# Shaping an antibody interface against a MazG-like protein

Target, an NTP pyrophosphohydrolase MazG-like domain-containing protein: MTIRELQEQIRRTYLERDAQRGLERTFLWFVEEVGELARLVKSDGRDPAALQQEFSDVLAWLLSVANLLGVDVETAAHRYANGCPKCQSSPCRCPMR

Starting antibody Fv: VH: QVQLQESGPGLVKPSETLSLTCTVSGFSVSLYDLHWVRQAPGKGLEWLGVIYIAGLTFYNTPFTSRLTISVDTSKNQFSLKLSSVTAADTAVYYCARELYNAFDHWGQGTLVTVSS VL: EIVLTQSPDFQSVTPKEKVTITCRASQSTYYDPHWYQQKPDQSPKLLIKHTSELQSGIPSRFSGSGSGTDFTLTINSLEAEDAATYYCQQGGWGSSTFGQGTKLEIK

Structure prediction before any mutation:
Amino acid sequence: MTIRELQEQIRRTYLERDAQRGLERTFLWFVEEVGELARLVKSDGRDPAALQQEFSDVLAWLLSVANLLGVDVETAAHRYANGCPKCQSSPCRCPMR
Amino acid sequence: QVQLQESGPGLVKPSETLSLTCTVSGFSVSLYDLHWVRQAPGKGLEWLGVIYIAGLTFYNTPFTSRLTISVDTSKNQFSLKLSSVTAADTAVYYCARELYNAFDHWGQGTLVTVSS
Amino acid sequence: EIVLTQSPDFQSVTPKEKVTITCRASQSTYYDPHWYQQKPDQSPKLLIKHTSELQSGIPSRFSGSGSGTDFTLTINSLEAEDAATYYCQQGGWGSSTFGQGTKLEIK
């Protein structure tokens, strides 16, 4: 399954609700879901199934936001297809942050 | 059945505003990214602009000061206004629906002539 | 600003021959191009999306390929109804551009 195929499925499942809710509220739900992922990371990820599910929920909300903004996420991801987009190396050669 | 249909005056005087409406059926204007494209007689296709589901608009660089694209969800329509027209704006105008950067459905096109 | 340059501008072709049309982007893009067919006095019709994906209802004699800056549309066995102008297009967030077009005529 490609990123675009998943984004298409998220569109079929949620776009009408997301469009009705609007961009700002949909983005806030995405932020809330990232917060839930952060809670699991702080808890040492003791439940692998919960961690995997939370990654999937974060990804789904991100794709919902992308659909409202007209962003093709697979195309956006191409920027990383050949190494670091800044230094073009794999592994990255940029200074450590 | 997905359909798009352009409508509006076929003749517009120089310096006035060209105004077109795209009426759609088979889908909701609120659920797709929507574009206007034009084609001058004997010339190629020229992209004019887009309105995204969230309401953001972007216009091709030569048109940024003259072009407005808007949506009327209650009528299932979206529209184009191009101000201060000249003979160079004479073209067939198309509305189109986008899915992931491809224009999968187009209107039939309407010729707009700019002449005194 | 990405410019799409098609080649050739015009080609007179014989039925049942293989036809290749090229589209070159002025720089490497993150966006896959799409191909459209426009017959006289008609609106454009999507043929190929995302470089090589055949649109539903389009005959299998049409195919697309390419990567980087160089893309092609191929008609494997030309039919008389394929006489038209063909455009490549690259979309982006908040932008889109078309090649100048390639006109095919039947000999």
């Amino acid at each position: 399954m490609t990123i675009r195929e998943l984004q298409e499925q998220i569109r079929r499942t949620y776009l009408e609700r997301d469009a009705q809710r609007g961009l700002e509220r949909t983005f806030l739900w995405f932020v809330e879901e990232v917060g839930e992922l952060a809670r699991l990371v702080k808890s040492d990820g003791r439940d692998p199934a919960a961690l995997q599910q939370e990654f999937s929920d974060v990804l789904a909300w991100l794709l919902s936001v992308a659909n409202l903004l007209g962003v093709d996420v697979e195309t956006a991801a191409h920027r990383y297809a050949n190494g670091c987009p800044k230094c073009q190396s794999s592994p990255c050669r940029c200074p450590m942050r | 059945q997905v359909q798009l249909q352009e409508s509006g005056p076929g003749l517009v005087k120089p310096s006035e505003t060209l105004s077109l409406t795209c009426t759609v059926s088979g889908f909701s204007v609120s659920l797709y990214d929507l574009h206007w494209v034009r084609q001058a007689p004997g010339k190629g296709l020229e992209w004019l602009g887009v309105i995204y589901i969230a309401g953001l608009t972007f216009y091709n660089t030569p048109f940024t000061s003259r072009l407005t694209i808007s949506v009327d969800t209650s009528k299932n329509q979206f529209s184009l206004k191009l101000s201060s027209v000249t003979a160079a704006d004479t073209a067939v105008y198309y509305c189109a629906r986008e899915l992931y950067n491809a224009f999968d459905h187009w209107g039939q096109g309407t010729l707009v002539t700019v002449s005194s | 600003e990405i410019v799409l340059t098609q080649s050739p501008d015009f080609q007179s072709v014989t039925p049942k021959e293989k036809v290749t049309i090229t589209c070159r982007a002025s720089q490497s893009t993150y966006y896959d191009p799409h191909w459209y067919q426009q017959k006289p006095d008609q609106s454009p019709k999507l043929l190929i999306k995302h470089t090589s994906e055949l649109q539903s209802g389009i005959p299998s004699r049409f195919s697309g390929s390419g990567s980087g800056t160089d893309f092609t549309l191929t008609i494997n066995s030309l039919e008389a109804e394929d006489a038209a102008t063909y455009y490549c297009q690259q979309g982006g967030w908040g932008s889109s551009t078309f090649g100048q077009g390639t006109k095919l005529e039947i000999k």

The target site is mostly helical. It combines a polar patch (Arg4, Gln7, Glu8, Arg11), several leucines (Leu15, Leu23, Leu68, Leu69), and a loop from Gly70 to Asp72 leading toward Thr75 and His78. Residues are numbered sequentially along each chain.

All structures and binding outcomes here are computed predictions, not measurements. Each design is built from, and compared with, the best design so far.

## Design 1

What happens with heavy-chain Tyr52→Ser and light-chain His50→Gln?

Result: The pair is predicted to weaken binding greatly. The original tyrosine rests against target Leu69 and Gly70, and the histidine against target Arg4. Losing either ring may matter, but the variant cannot be placed reliably.

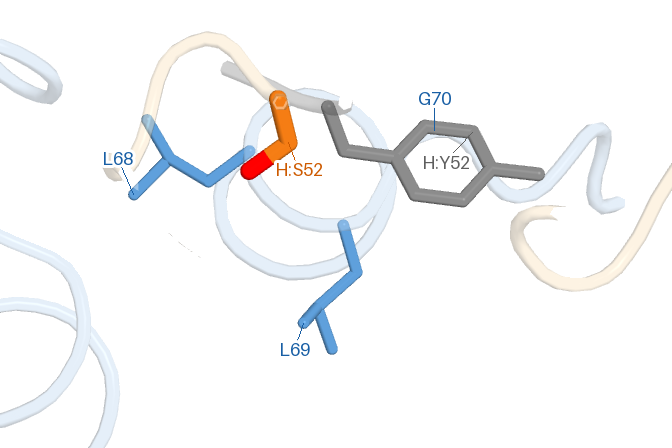
Heavy-chain Tyr52→Ser, old side chain gray and new orange, with target Leu68, Leu69 and Gly70 in blue. Each close-up shows one of several predicted models, with close polar atoms joined by dashes; the text goes by what most predictions agree on, which may be fewer bonds.

## Design 2

How does heavy-chain Leu99→Asp fare with light-chain Tyr30→His and His50→Ala?

Result: This is a much poorer predicted binder. The replaced residues contact target Arg11, His78 and Arg4, respectively. No dependable binding arrangement emerges, so no single change can be blamed.

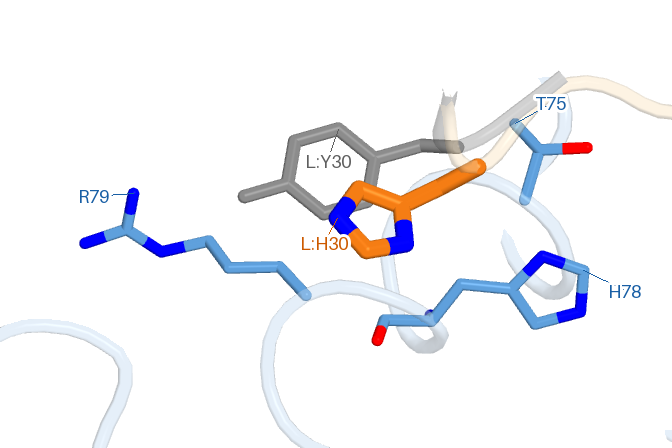
Light-chain Tyr30→His, overlaid on the earlier pose, near target Thr75, His78 and Arg79.

## Design 3

What does heavy-chain Ile53→Phe do?

Result: It is predicted to weaken binding sharply. Isoleucine fits against target Leu15 and Leu68. Phenylalanine is also hydrophobic but may be too bulky here, although its placement is uncertain.

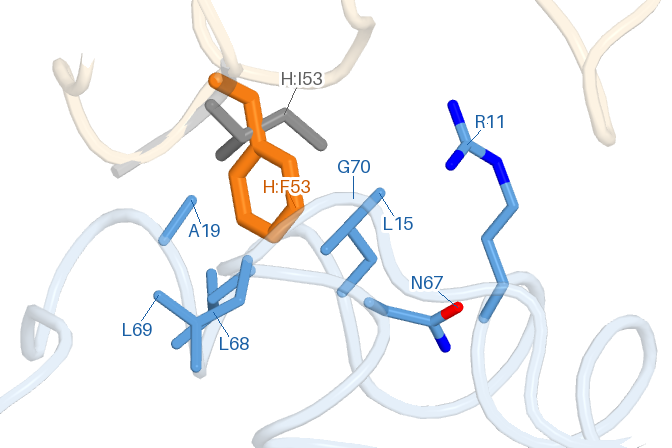
Heavy-chain Ile53→Phe, overlaid on the earlier pose, near target Leu15 and Leu68.

## Design 4

What follows from heavy-chain Ser30→Arg and Tyr52→Asp with light-chain His50→Arg?

Result: The design is a far poorer predicted binder. Originally, the serine grazes target Ala19, the tyrosine meets target Leu69, and the histidine meets target Arg4. Charge beside a leucine, or repulsion between arginines, could be costly, but the modelled complex is too uncertain to tell.

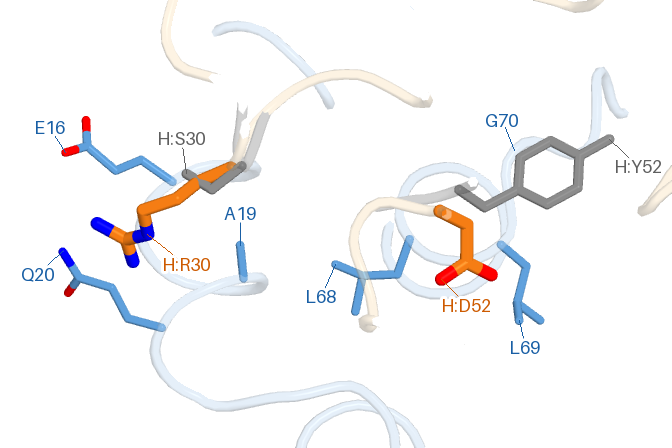
Heavy-chain Tyr52→Asp and Ser30→Arg with target Ala19, Leu69 and Gly70.

## Design 5

How does heavy-chain Leu31→Thr compare?

Result: It makes a poorer predicted binder. Threonine keeps the backbone hydrogen bond to target Arg11 and contact with target Leu15, but loses target Glu16. The shorter side chain probably covers this helix less well.

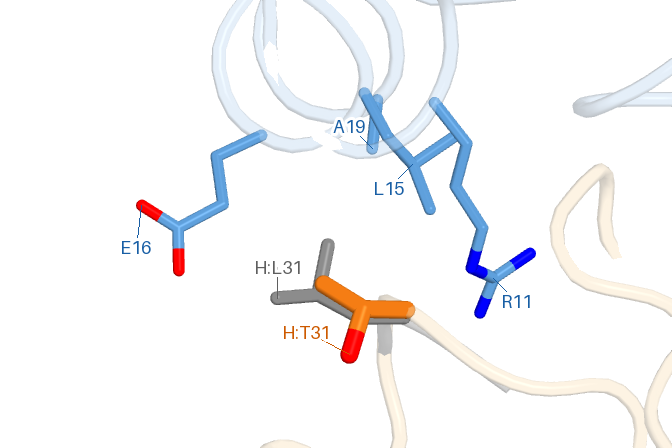
Heavy-chain Leu31→Thr beside target Arg11, Leu15 and Glu16.

## Design 6

What is the effect of heavy-chain Leu99→Tyr?

Result: The change is predicted to strengthen binding and is carried forward. In the CDR-H3 loop, leucine lies against target Arg11. Tyrosine keeps that contact and also touches and hydrogen-bonds to target Glu8, while heavy-chain Tyr100 gains contact with target Arg11. A ring with a polar tip seems to suit this charged patch.

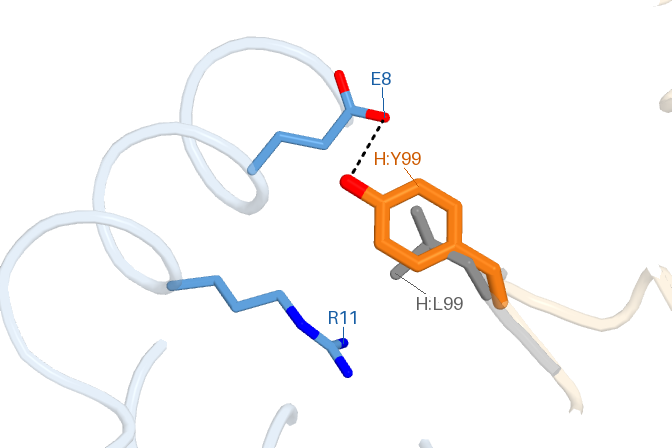
Heavy-chain Leu99→Tyr beside target Glu8 and Arg11.

## Design 7

What about heavy-chain Ile53→Val and Tyr100→Phe with light-chain Pro33→Leu?

Result: This is a better predicted binder, and all three changes stay. Valine keeps target Leu68 but releases Leu15. Phenylalanine gives up hydrogen bonds to target Gln7 and Asn67 and sits against target Arg4, Gln7, Glu8 and Asp72, suggesting the hydroxyl is dispensable. Light-chain position 33 has no consistent target contact before or after, though neighbouring Asp32 gains a salt bridge to target Arg4. The credit cannot be divided.

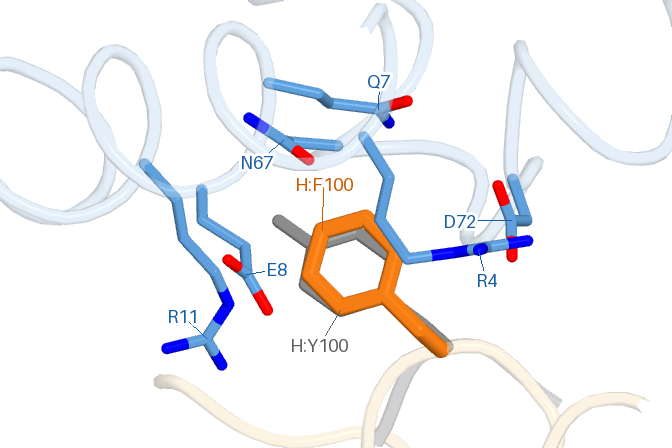
Heavy-chain Tyr100→Phe among target Arg4, Gln7, Glu8 and Asp72.

## Design 8

How do heavy-chain Leu31→Tyr and Phe100→Ala fare?

Result: Together they are predicted to weaken binding greatly. Tyrosine trades the backbone hydrogen bond to target Arg11 for a bond to target Gln20. Alanine only brushes target Glu8, probably leaving the ring's space empty. Either change could contribute.

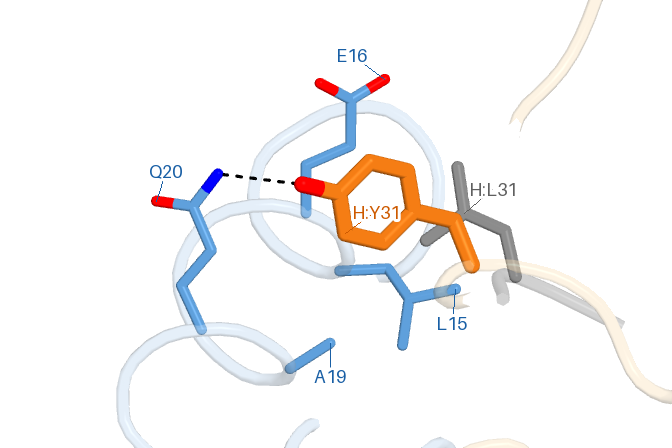
Heavy-chain Leu31→Tyr near target Glu16, Ala19 and Gln20.

## Design 9

What comes of heavy-chain Tyr52→Arg with light-chain Asp32→Ala?

Result: Predicted binding is about the same, and neither change is kept. Arginine replaces the ring's packing with a hydrogen bond to the backbone of target Gly70, while alanine loses the salt bridge to target Arg4. The effects may be small or may cancel.

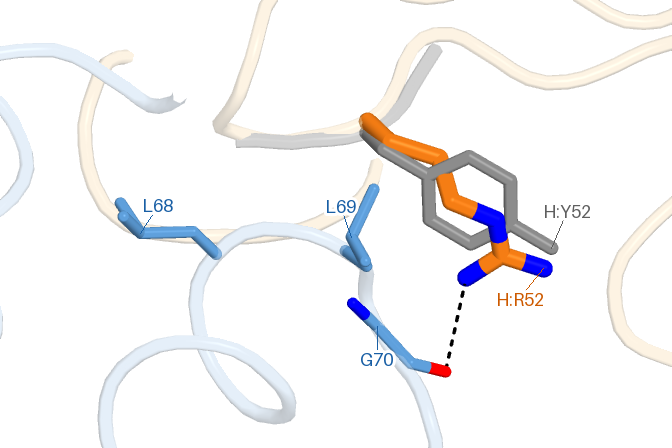
Heavy-chain Tyr52→Arg beside target Leu68, Leu69 and Gly70.

## Design 10

What happens when heavy-chain Tyr99→Asn joins light-chain Asp32→Tyr and Glu53→Asp?

Result: The combination is a much poorer predicted binder. Asparagine hydrogen-bonds to target Arg11 but loses target Glu8. The new tyrosine exchanges a salt bridge for packing against target Arg4 and His78, also hydrogen-bonding to the latter. Light-chain position 53 makes no lasting contact either way. Losing the heavy-chain ring is a plausible but unisolated cause.

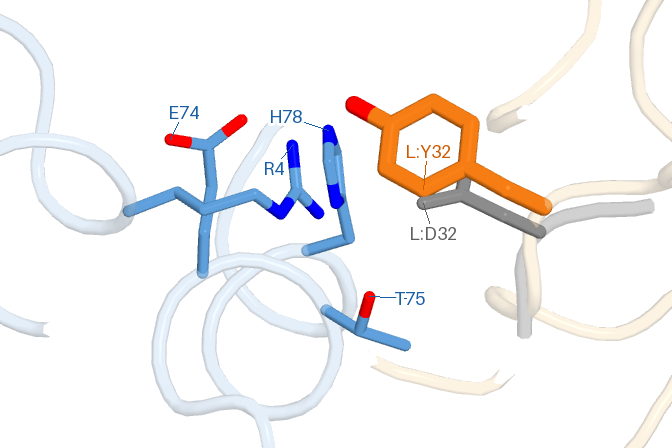
Light-chain Asp32→Tyr near target Arg4, Thr75 and His78.

## Design 11

What does light-chain Tyr30→Leu do?

Result: Predicted binding hardly moves, so tyrosine stays. Leucine loses the packing against target His78 and Arg79 but keeps the backbone hydrogen bond to His78. The ring apparently adds little.

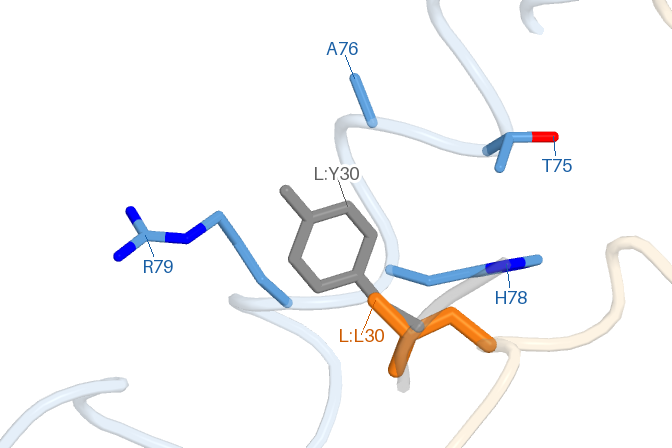
Light-chain Tyr30→Leu beside target His78 and Arg79.

## Design 12

How does light-chain Asp32→Gln compare?

Result: It is a similar predicted binder and is not adopted. Glutamine only skims target Arg4, Thr75 and His78. The salt bridge disappears, as does light-chain Tyr30's bond to target His78, suggesting neither is essential.

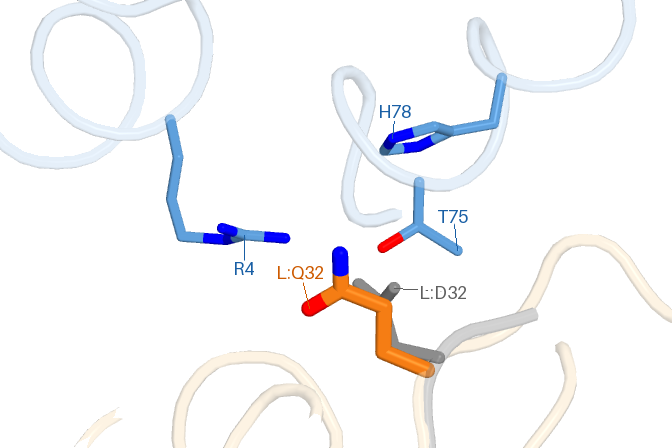
Light-chain Asp32→Gln near target Arg4, Thr75 and His78.

## Design 13

What follows from heavy-chain Tyr99→Arg and Asn101→Asp with light-chain Tyr30→Phe?

Result: These changes are predicted to weaken binding. Arginine forms a salt bridge with target Glu8 but approaches target Arg11 and Arg12. The new aspartate and light-chain Asp32 both lie near target Asp72, while phenylalanine retains contact with target His78. Repulsion between like charges may outweigh the new bridge.

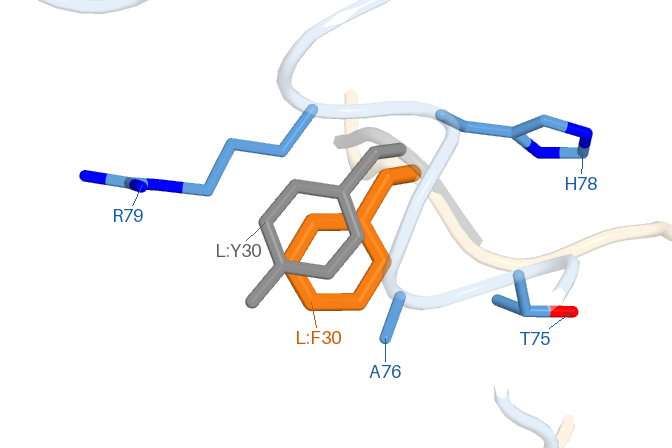
Light-chain Tyr30→Phe beside target His78 and Arg79.

## Design 14

What is the effect of heavy-chain Phe100→Asn?

Result: This change alone gives a far poorer predicted binder. Phenylalanine spans target Arg4, Gln7, Glu8 and Asp72, whereas asparagine scarcely reaches Glu8. Even polar residues have carbon stretches that a ring can cover, and that coverage appears important here.

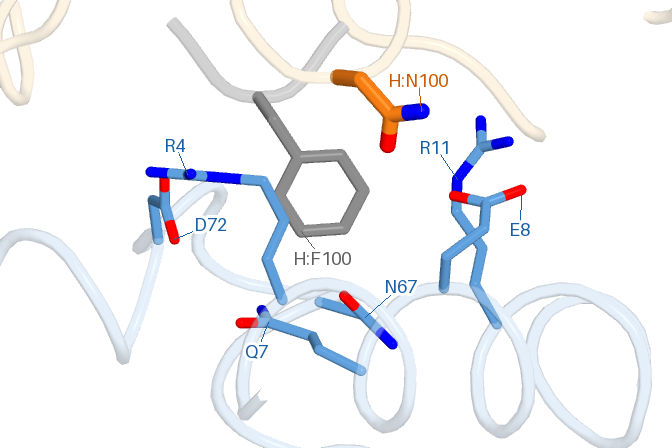
Heavy-chain Phe100→Asn among target Arg4, Gln7, Glu8 and Asp72.

## Design 15

How do heavy-chain Ala54→Tyr and Tyr99→Phe fare?

Result: They are predicted to weaken binding substantially. The new tyrosine reaches target Leu69, but the backbone-to-backbone hydrogen bond with target Leu68 is lost, as is heavy-chain Val53's contact there. Phenylalanine keeps its predecessor's packing without the hydrogen bond to target Glu8. Bulk may displace the CDR-H2 loop, though neither change is tested alone.

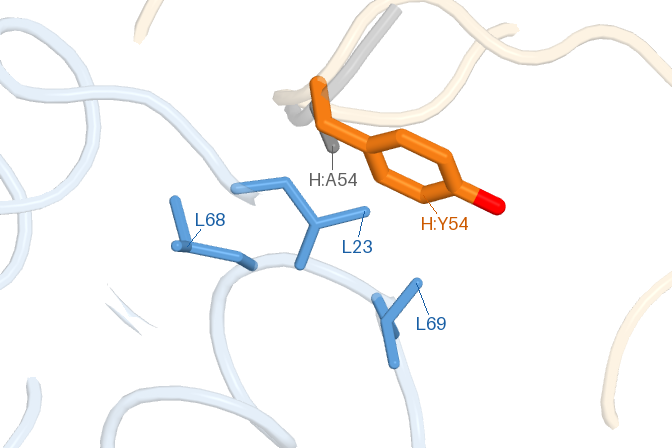
Heavy-chain Ala54→Tyr beside target Leu23, Leu68 and Leu69.

## Design 16

What comes of heavy-chain Asn101→Gly with light-chain Tyr30→Gly?

Result: The pair is predicted to strengthen binding, making this the best design so far. The heavy-chain change removes faint contacts with target Gly70, Asp72 and Thr75, and the light-chain change nearly releases target His78. Heavy-chain Leu56 now meets target Leu69, and light-chain Asp32 trades its salt bridge for contact with target Thr75. Glycine may let the loops settle differently, but the contacts do not clearly explain the gain.

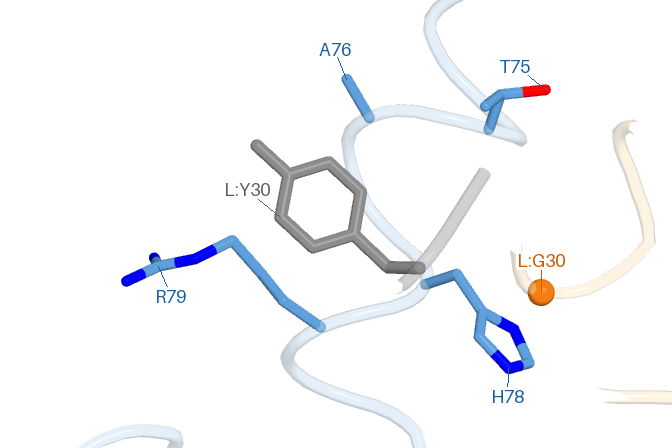
Light-chain Tyr30→Gly near target Thr75, His78 and Arg79.

## Design 17

What happens with heavy-chain Tyr52→His and Phe100→Val?

Result: This is a much poorer predicted binder. Smaller residues replace the rings facing target Leu69 and the polar patch, and no trustworthy arrangement results. That fits the earlier losses on shrinking heavy-chain Phe100, though histidine may contribute.

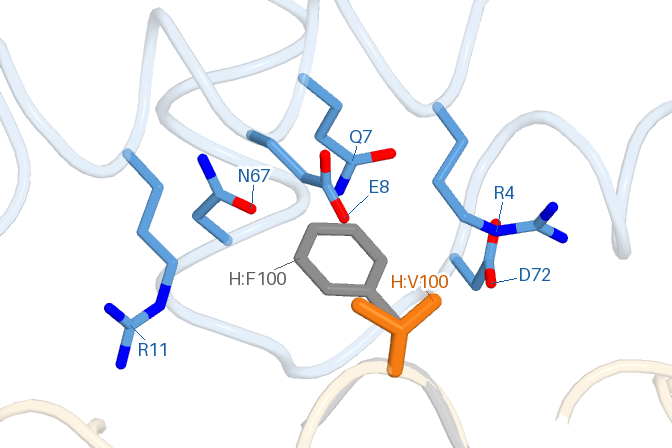
Heavy-chain Phe100→Val, overlaid on the earlier pose, near target Arg4, Gln7, Glu8 and Asp72.

## What the predictions favor

Design 16 is the best overall and a far better predicted binder than the start. It carries heavy-chain Ile53→Val, Leu99→Tyr, Tyr100→Phe and Asn101→Gly, with light-chain Tyr30→Gly and Pro33→Leu.

Final sequence: VH: QVQLQESGPGLVKPSETLSLTCTVSGFSVSLYDLHWVRQAPGKGLEWLGVIYVAGLTFYNTPFTSRLTISVDTSKNQFSLKLSSVTAADTAVYYCAREYFGAFDHWGQGTLVTVSS VL: EIVLTQSPDFQSVTPKEKVTITCRASQSTGYDLHWYQQKPDQSPKLLIKHTSELQSGIPSRFSGSGSGTDFTLTINSLEAEDAATYYCQQGGWGSSTFGQGTKLEIK

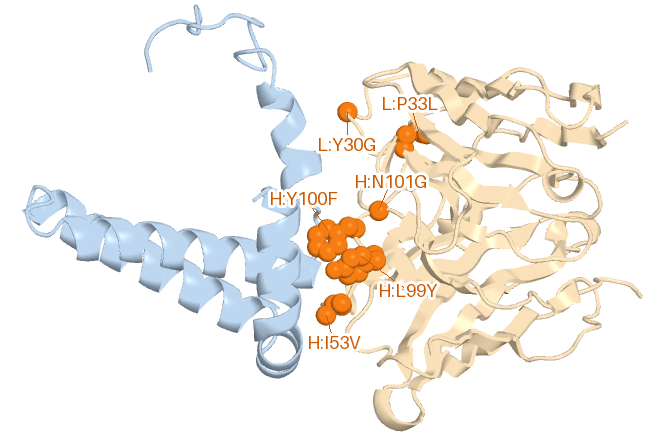
The final complex, target pale blue and binder pale orange, with side chains that differ from the start as orange spheres.

The predictions favor aromatic rings over the polar patch: heavy-chain Tyr99 against target Glu8 and Arg11, and heavy-chain Phe100 across target Arg4, Gln7, Glu8 and Asp72. Beside target Leu15 and Glu16, heavy-chain position 31 does better with leucine than threonine.

Around target Leu68 and Leu69, they favor compact hydrophobic residues at heavy-chain positions 53 and 54, flanked by heavy-chain Tyr52 and Leu56. Light-chain His50 and Trp93 contact target Arg4 and Val71, respectively, though neither is tested alone. Light-chain positions 30 and 32 appear tolerant, and glycines at light-chain 30 and heavy-chain 101 are favored as a pair.

The predictions argue against shrinking heavy-chain positions 99 or 100, crowding heavy-chain positions 53 or 54, and placing like charges beside target Arg11 or Asp72.